Student: The target is the TubC N-terminal docking domain-containing protein from Comamonadaceae, or possibly one domain of it: MTPESILELLWAQGFTVCLVERYRLAVSPASTLQDSQRELLRANKAAIVAALREADSIIADLLKAAMLACDHHGDNPAAREAMCADCLATPPHLRADLLAHFKQTYRGQA

The starting binder is a nanobody, numbered sequentially along its chain: QVQLVESGGGLVQAGGSLRLSCAASGSIGSDNEMGWYRQAPGKQRELVAAIDDDDIETYADSVKGRFTLSRDNAKNTVYLQMNSLKPEDTAVYYCNVKDDGDYWGQGTQVTVSS

Backbone model:
């Protein structure tokens, strides 16, 4: 399995997976995490960490693209704050697709 | 035989911070998990945070983003940094170490006033 498909699987099962200090995995909720899900994380830890680091690296570009979209629509400050929150709430494995969507939809527009 | 010494509990106002420490003495197996549970009056004990031997951390949803677990392997010590504390975090917090055995601290009271 790819690290993105593992992240998608866990996300669909109700889990959040993130980085601590750029190299450790943190998973929640702890109460419903099963042994098979723990083993999946253990067996693929390095690949998942690398994918999450990549997802972190594109956050600035994602927020910039989202603000350009807000500029196009003339959004007020409250709507812009909501857009930022939505971008930051986007699961790591979906951030690249969202960035590509913004770039395609608002291509060539300032 | 593993002995656990907890410290760092206390009374704090809502929005405040506390840092819990748990030092394990004795021999701990290489395949271990260290962490914190809590029990509020009239409730079942719940897992708050744990870290395994591959440094994979798990958190209760109610504390994610506010609590941070860390471990000093040289000292066999696990820490729980608790930020943005809420009255709902009021509980006795228990250190736990699992290897072939399952070891518990005596508990430390954390009280968060509004």
């Amino acid at each position: 399995m790819t690290p993105e498909s593992i992240l998608e699987l866990l996300w669909a099962q109700g889990f959040t997976v993130c980085l601590v200090e750029r190299y450790r995995l943190a998973v929640s909720p702890a109460s419903t995490l099963q042994d098979s899900q723990r083993e999946l994380l253990r067996a693929n830890k390095a690949a998942i960490v690398a994918a999450l680091r990549e997802a972190d690296s594109i956050i600035a570009d994602l927020l910039k693209a989202a603000m350009l979209a807000c500029d196009h629509h003339g959004d007020n400050p409250a709507a812009r704050e909501a857009m930022c929150a939505d971008c930051l709430a986007t699961p790591p494995h979906l951030r690249a697709d969202l960035l590509a969507h913004f770039k395609q939809t608002y291509r060539g527009q300032a | 035989q593993v002995q656990l010494v907890e410290s760092g509990g206390g009374l704090v106002q809502a929005g405040g911070s506390l840092r819990l420490s748990c030092a394990a003495s004795g021999s701990i197996g290489s395949d271990n998990e260290m962490g914190w549970y809590r029990q509020a009056p009239g409730k079942q004990r719940e897992l708050v945070a744990a870290i395994d031997d591959d440094d994979i951390e798990t958190y209760a949803d109610s504390v994610k983003g506010r609590f941070t677990l860390s471990r000093d392997n040289a000292k066999n010590t696990v820490y729980l940094q608790m930020n943005s504390l809420k009255p709902e975090d009021t509980a006795v917090y228990y250190c736990n170490v699992k290897d072939d055995g399952d070891y518990w601290g005596q508990g430390t009271q954390v009280t968060v006033s509004s």

Where does it sit?

Tutor: Its CDR2 runs along the target strand spanning R24 to S28 and reaches a helix carrying target R38, L41, R42 and K45. All structures and outcomes here are computed, so experiments might show something different.

Student: The first round is Y59F, in CDR2. The tyrosine touches target A26 and makes backbone hydrogen bonds with V27 and A30. What happens?

Tutor: Computed binding is about the same, so the starting design remains the running best. Phenylalanine keeps those contacts, suggesting that the hydroxyl adds little in this setting.

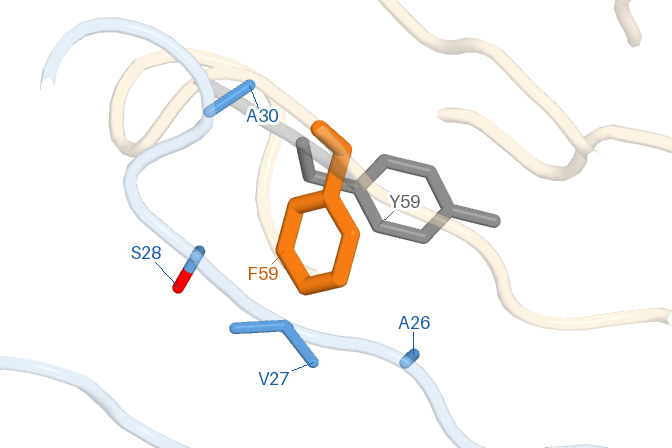
Y59F near target A26, V27 and A30, with the old side chain gray, the new one orange and target residues blue. Each close-up shows one of several predicted models, with close polar atoms joined by dashes; the description keeps to bonds found in a majority of the models.

Student: What about I56S? This CDR2 isoleucine rests against target L41 and R42.

Tutor: It is predicted to bind more weakly, and the variant cannot be placed reliably. Small, polar serine probably gives up hydrophobic contact with the helix.

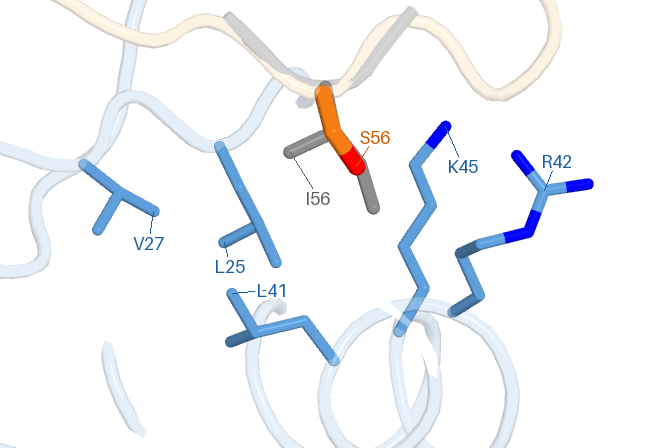
I56S overlaid on the earlier design's pose, near target L41 and R42.

Student: Next is D54K, also in CDR2. The aspartate forms a salt bridge with target R42 and a backbone hydrogen bond to K45.

Tutor: Computed binding goes up, making this the running best. Lysine keeps the hydrogen bond and lies against target R42. Its long chain may suit that surface, though the contacts don't explain why this beats a salt bridge.

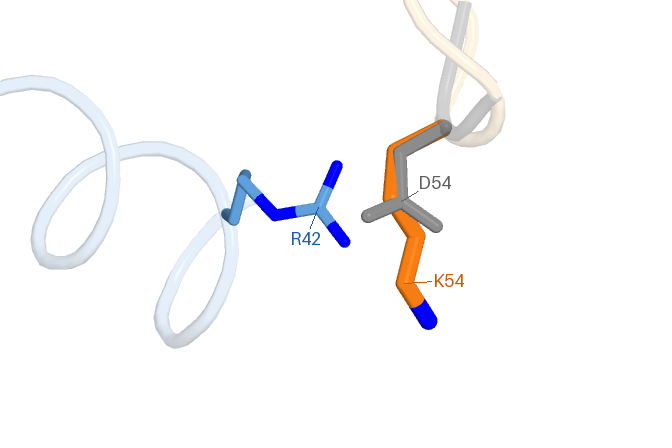
D54K beside target R42.

Student: And E57W? This CDR2 glutamate touches target V20 and A26, forms a salt bridge with R24, and bonds backbone to backbone with L25 and V27.

Tutor: The mutation is predicted to impair binding. Tryptophan keeps the strand pairing and touches target V20, R24 and A26, but cannot form the salt bridge. Binder D55 pairs with that arginine instead, apparently without compensating, and binder K64 loses its hydrogen bond to target T16.

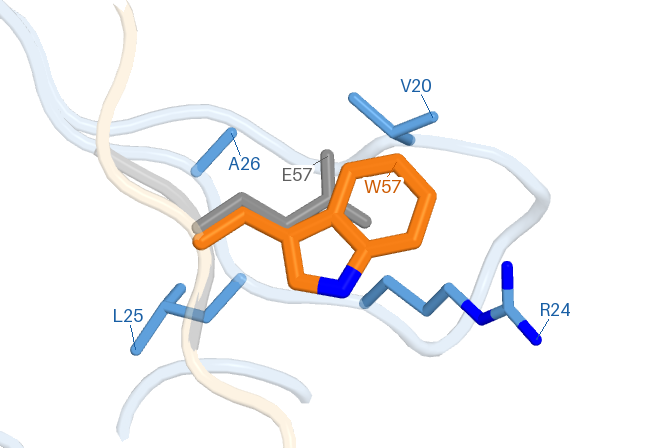
E57W among target V20, R24, L25 and A26.

Student: In CDR1, E33I replaces a glutamate that forms a salt bridge with target R38.

Tutor: That is expected to enhance affinity, and it joins D54K in the running best. Isoleucine rests against target R38, while binder D52 takes over the salt bridge and binder I56 reaches target K45. The arginine may benefit from having both a nonpolar neighbor and a charged partner.

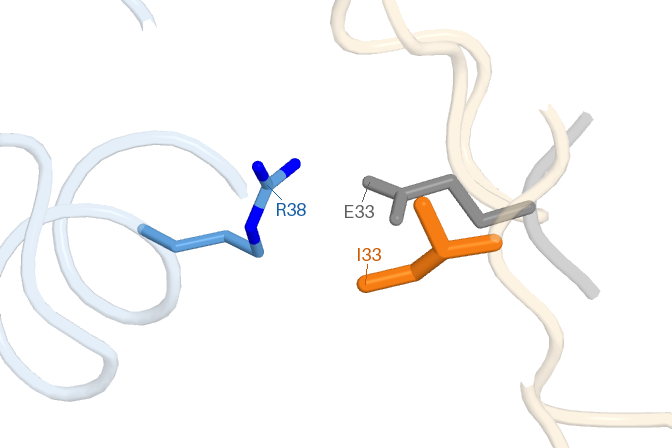
E33I beside target R38.

Student: How does E57L fare? The glutamate now touches target R24 and A26, with its salt bridge and strand pairing intact.

Tutor: It is predicted to bind worse. Leucine preserves the pairing and touches target V20, R24 and A26, but the salt bridge goes, as does a backbone hydrogen bond from binder framework residue L69 to target R24. Together with tryptophan, this suggests that the charge matters.

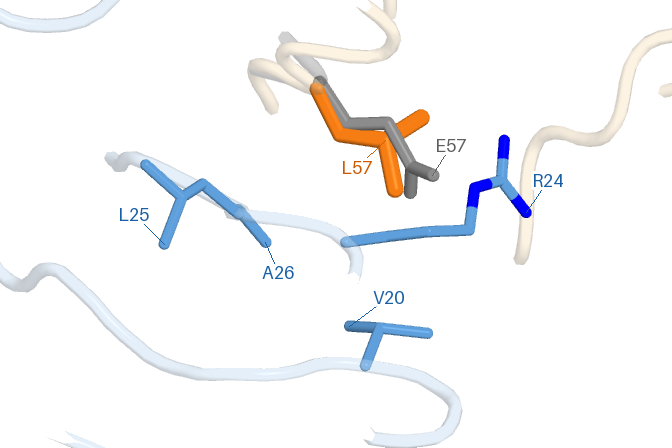
E57L near target V20, R24, L25 and A26.

Student: What does Y59F do with E33I/D54K in place? The tyrosine still touches target A26 and bonds to the backbone of V27 and A30.

Tutor: This time computed binding goes down. Phenylalanine retains those contacts, so they don't explain the drop. The hydroxyl's value may depend on the surrounding sequence.

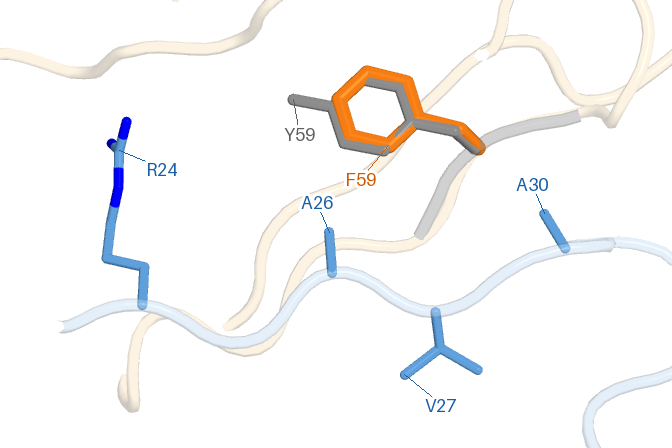
Y59F with target R24, A26, V27 and A30.

Student: And Y59T, replacing that same tyrosine against target A26?

Tutor: It is predicted to bind far more weakly. Threonine only grazes target V27, S28 and A30, and the backbone bonds disappear. Binder E57 also loses target A26, and binder D61 its hydrogen bond to target S28. The ring probably helps seat this whole stretch.

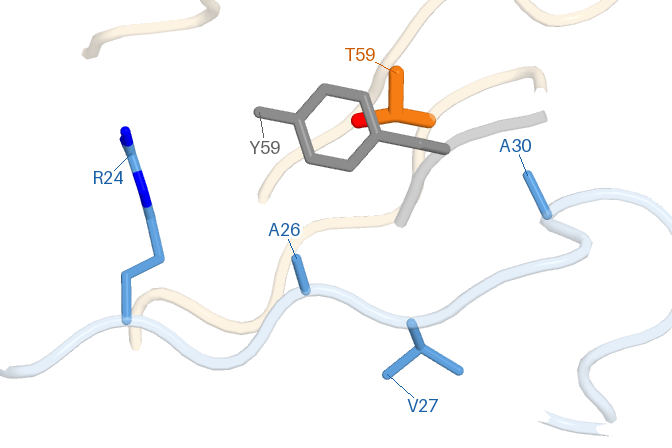
Y59T near target R24, A26, V27 and A30.

Student: Next comes I56R. The isoleucine now nestles among target L25, L41, R42 and K45.

Tutor: Computed binding falls sharply, and no dependable pose emerges. Arginine likely brings too much length and positive charge to a hydrophobic patch bordered by basic residues.

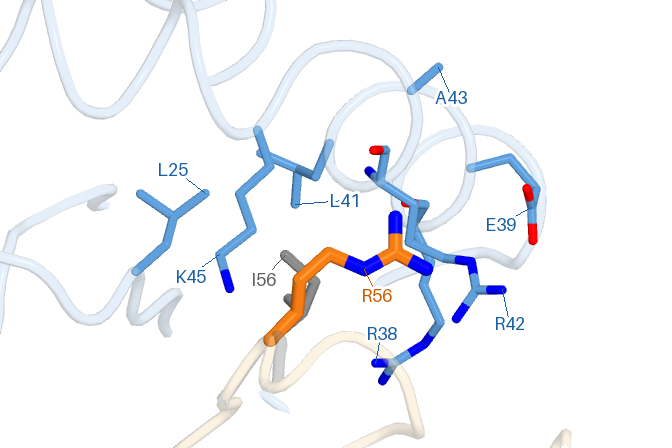
I56R overlaid on the earlier design's pose, near target L25, L41, R42 and K45.

Student: What about Y59L, at the tyrosine that contacts target A26, V27 and A30?

Tutor: It is expected to reduce affinity greatly. Leucine keeps the backbone bonds but loses contact with target A26. Hydrophobicity alone seems insufficient, and a flat aromatic ring may fit better.

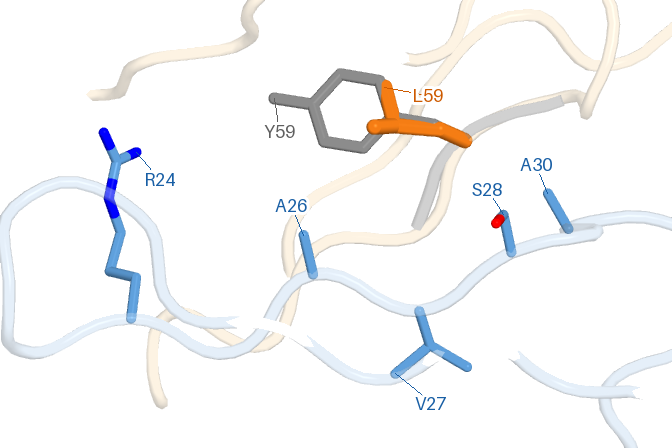
Y59L beside target A26, V27 and A30.

Student: T58A changes a CDR2 threonine that touches target A30.

Tutor: The variant is predicted to bind more tightly, so the running best becomes E33I/D54K/T58A. Alanine touches the same residue, and no new contact explains the gain. A smaller side chain may simply fit more comfortably.

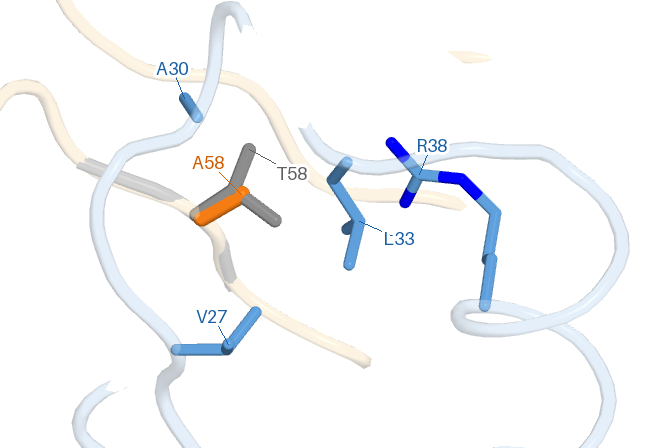
T58A near target V27, A30, L33 and R38.

Student: With alanine next door, what does Y59F do? The tyrosine's partners remain target A26, V27 and A30.

Tutor: It is again predicted to bind worse. Phenylalanine holds those contacts, although binder L69 loses its hydrogen bond to target R24. Any role for the hydroxyl remains unclear.

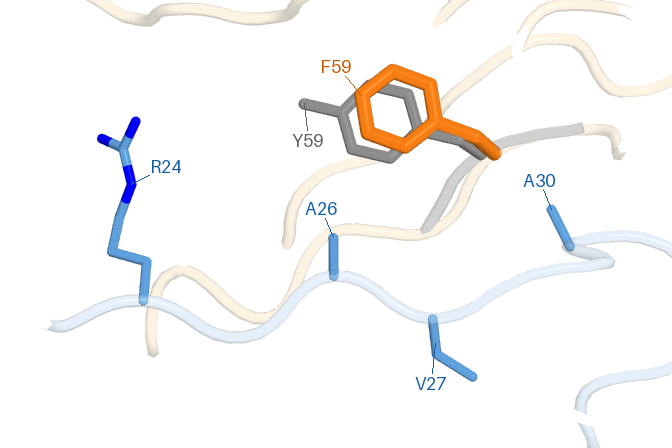
Y59F in the T58A background, with target R24, A26, V27 and A30.

Student: Then I33W, at the binder isoleucine resting against target R38?

Tutor: Computed binding is essentially unchanged, so isoleucine stays. Tryptophan touches target R38 and L33, and binder D31 gains salt bridges with target R38 and R42, but binder I56 loses target L25. The gains and loss may cancel.

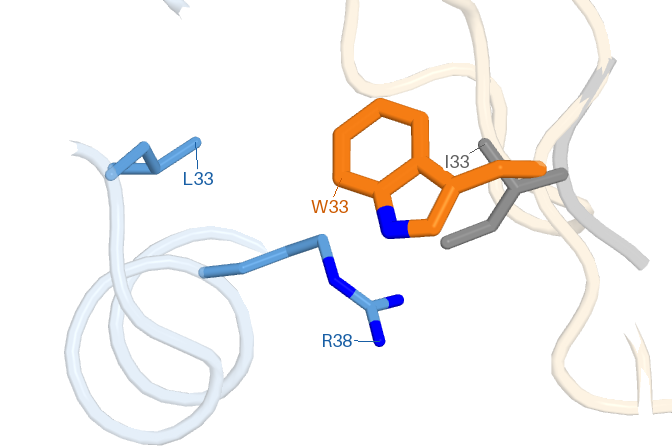
Binder mutation I33W beside target L33 and R38.

Student: D102N is in CDR3, where the aspartate has no consistent contact with the target.

Tutor: Predicted affinity holds about level, and the mutation is not kept. Asparagine makes no lasting contact either, so the position probably lies outside the interface.

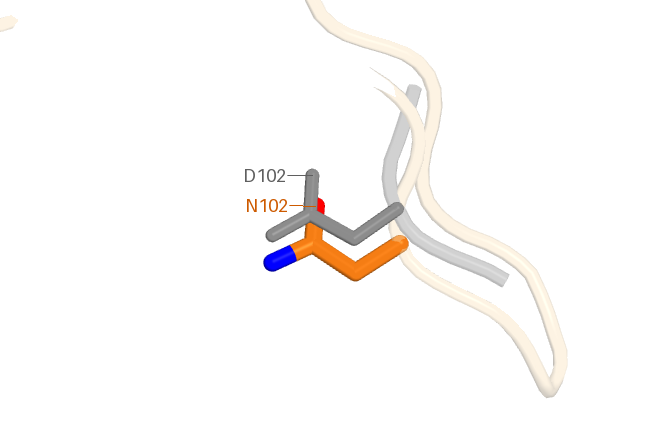
D102N, with no target residue close enough to be drawn.

Student: What happens with I56W, replacing the isoleucine among target L25, L41, R42 and K45?

Tutor: It is predicted to bind far worse, and its placement is uncertain. Tryptophan is hydrophobic but probably too bulky. Alongside serine and arginine, it suggests a need for a medium-sized nonpolar side chain.

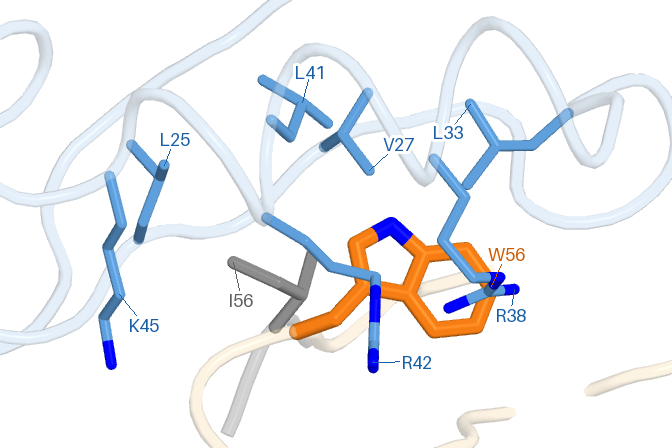
I56W overlaid on the earlier design's pose, near target L25, L41, R42 and K45.

Student: And D52R? This CDR2 aspartate forms salt bridges with target R38 and R42.

Tutor: Computed binding goes down steeply, with no trustworthy pose. Putting a positive charge between those arginines likely turns attraction into repulsion.

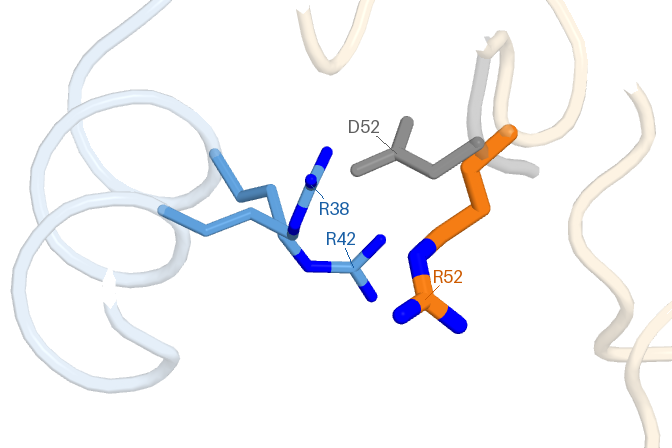
D52R overlaid on the earlier design's pose, beside target R38 and R42.

Student: What about K54L? The lysine lies against target R42 and has a backbone hydrogen bond to K45.

Tutor: It is predicted to impair binding severely. Leucine keeps both contacts, but binder I56 loses target K45 and binder L69 its bond to target R24. So lysine's advantage probably goes beyond removing an acid or adding nonpolar surface. Its flexibility or charged tip may matter.

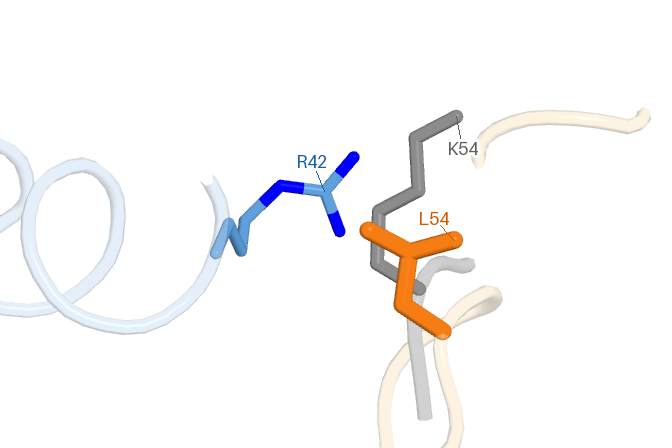
K54L beside target R42.

Student: Which design is best overall?

Tutor: E33I/D54K/T58A, which is predicted to bind far better than the start, with moderate confidence in the modelled interface. Its sequence is: QVQLVESGGGLVQAGGSLRLSCAASGSIGSDNIMGWYRQAPGKQRELVAAIDDKDIEAYADSVKGRFTLSRDNAKNTVYLQMNSLKPEDTAVYYCNVKDDGDYWGQGTQVTVSS

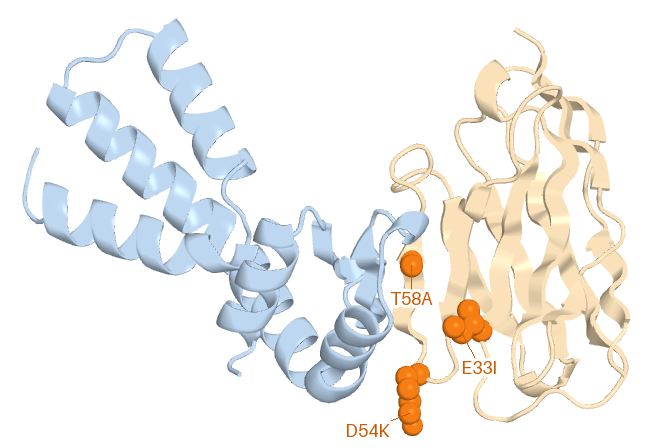
The final complex, with the target pale blue, the binder pale orange and side chains that differ from the start as orange spheres.

Student: What does this target want from a binder?

Tutor: The predictions favor a CDR2 that pairs with the target strand through the backbones of binder positions 57 and 59. They prefer glutamate at 57 for target R24, small alanine at 58 against target A30, and tyrosine at 59 over target A26.

Along the helix, they favor isoleucine at binder position 56 between target L25 and L41, and aspartate at 52 for target R38 and R42. Binder position 33 does well with a nonpolar side chain, either isoleucine or tryptophan, and 54 with lysine, so not every spot near an arginine needs an acid.

They disfavor arginine at binder position 52, leucine at 54, polar or oversized residues at 56, hydrophobic replacements at 57 and, especially, losing the aromatic ring at 59.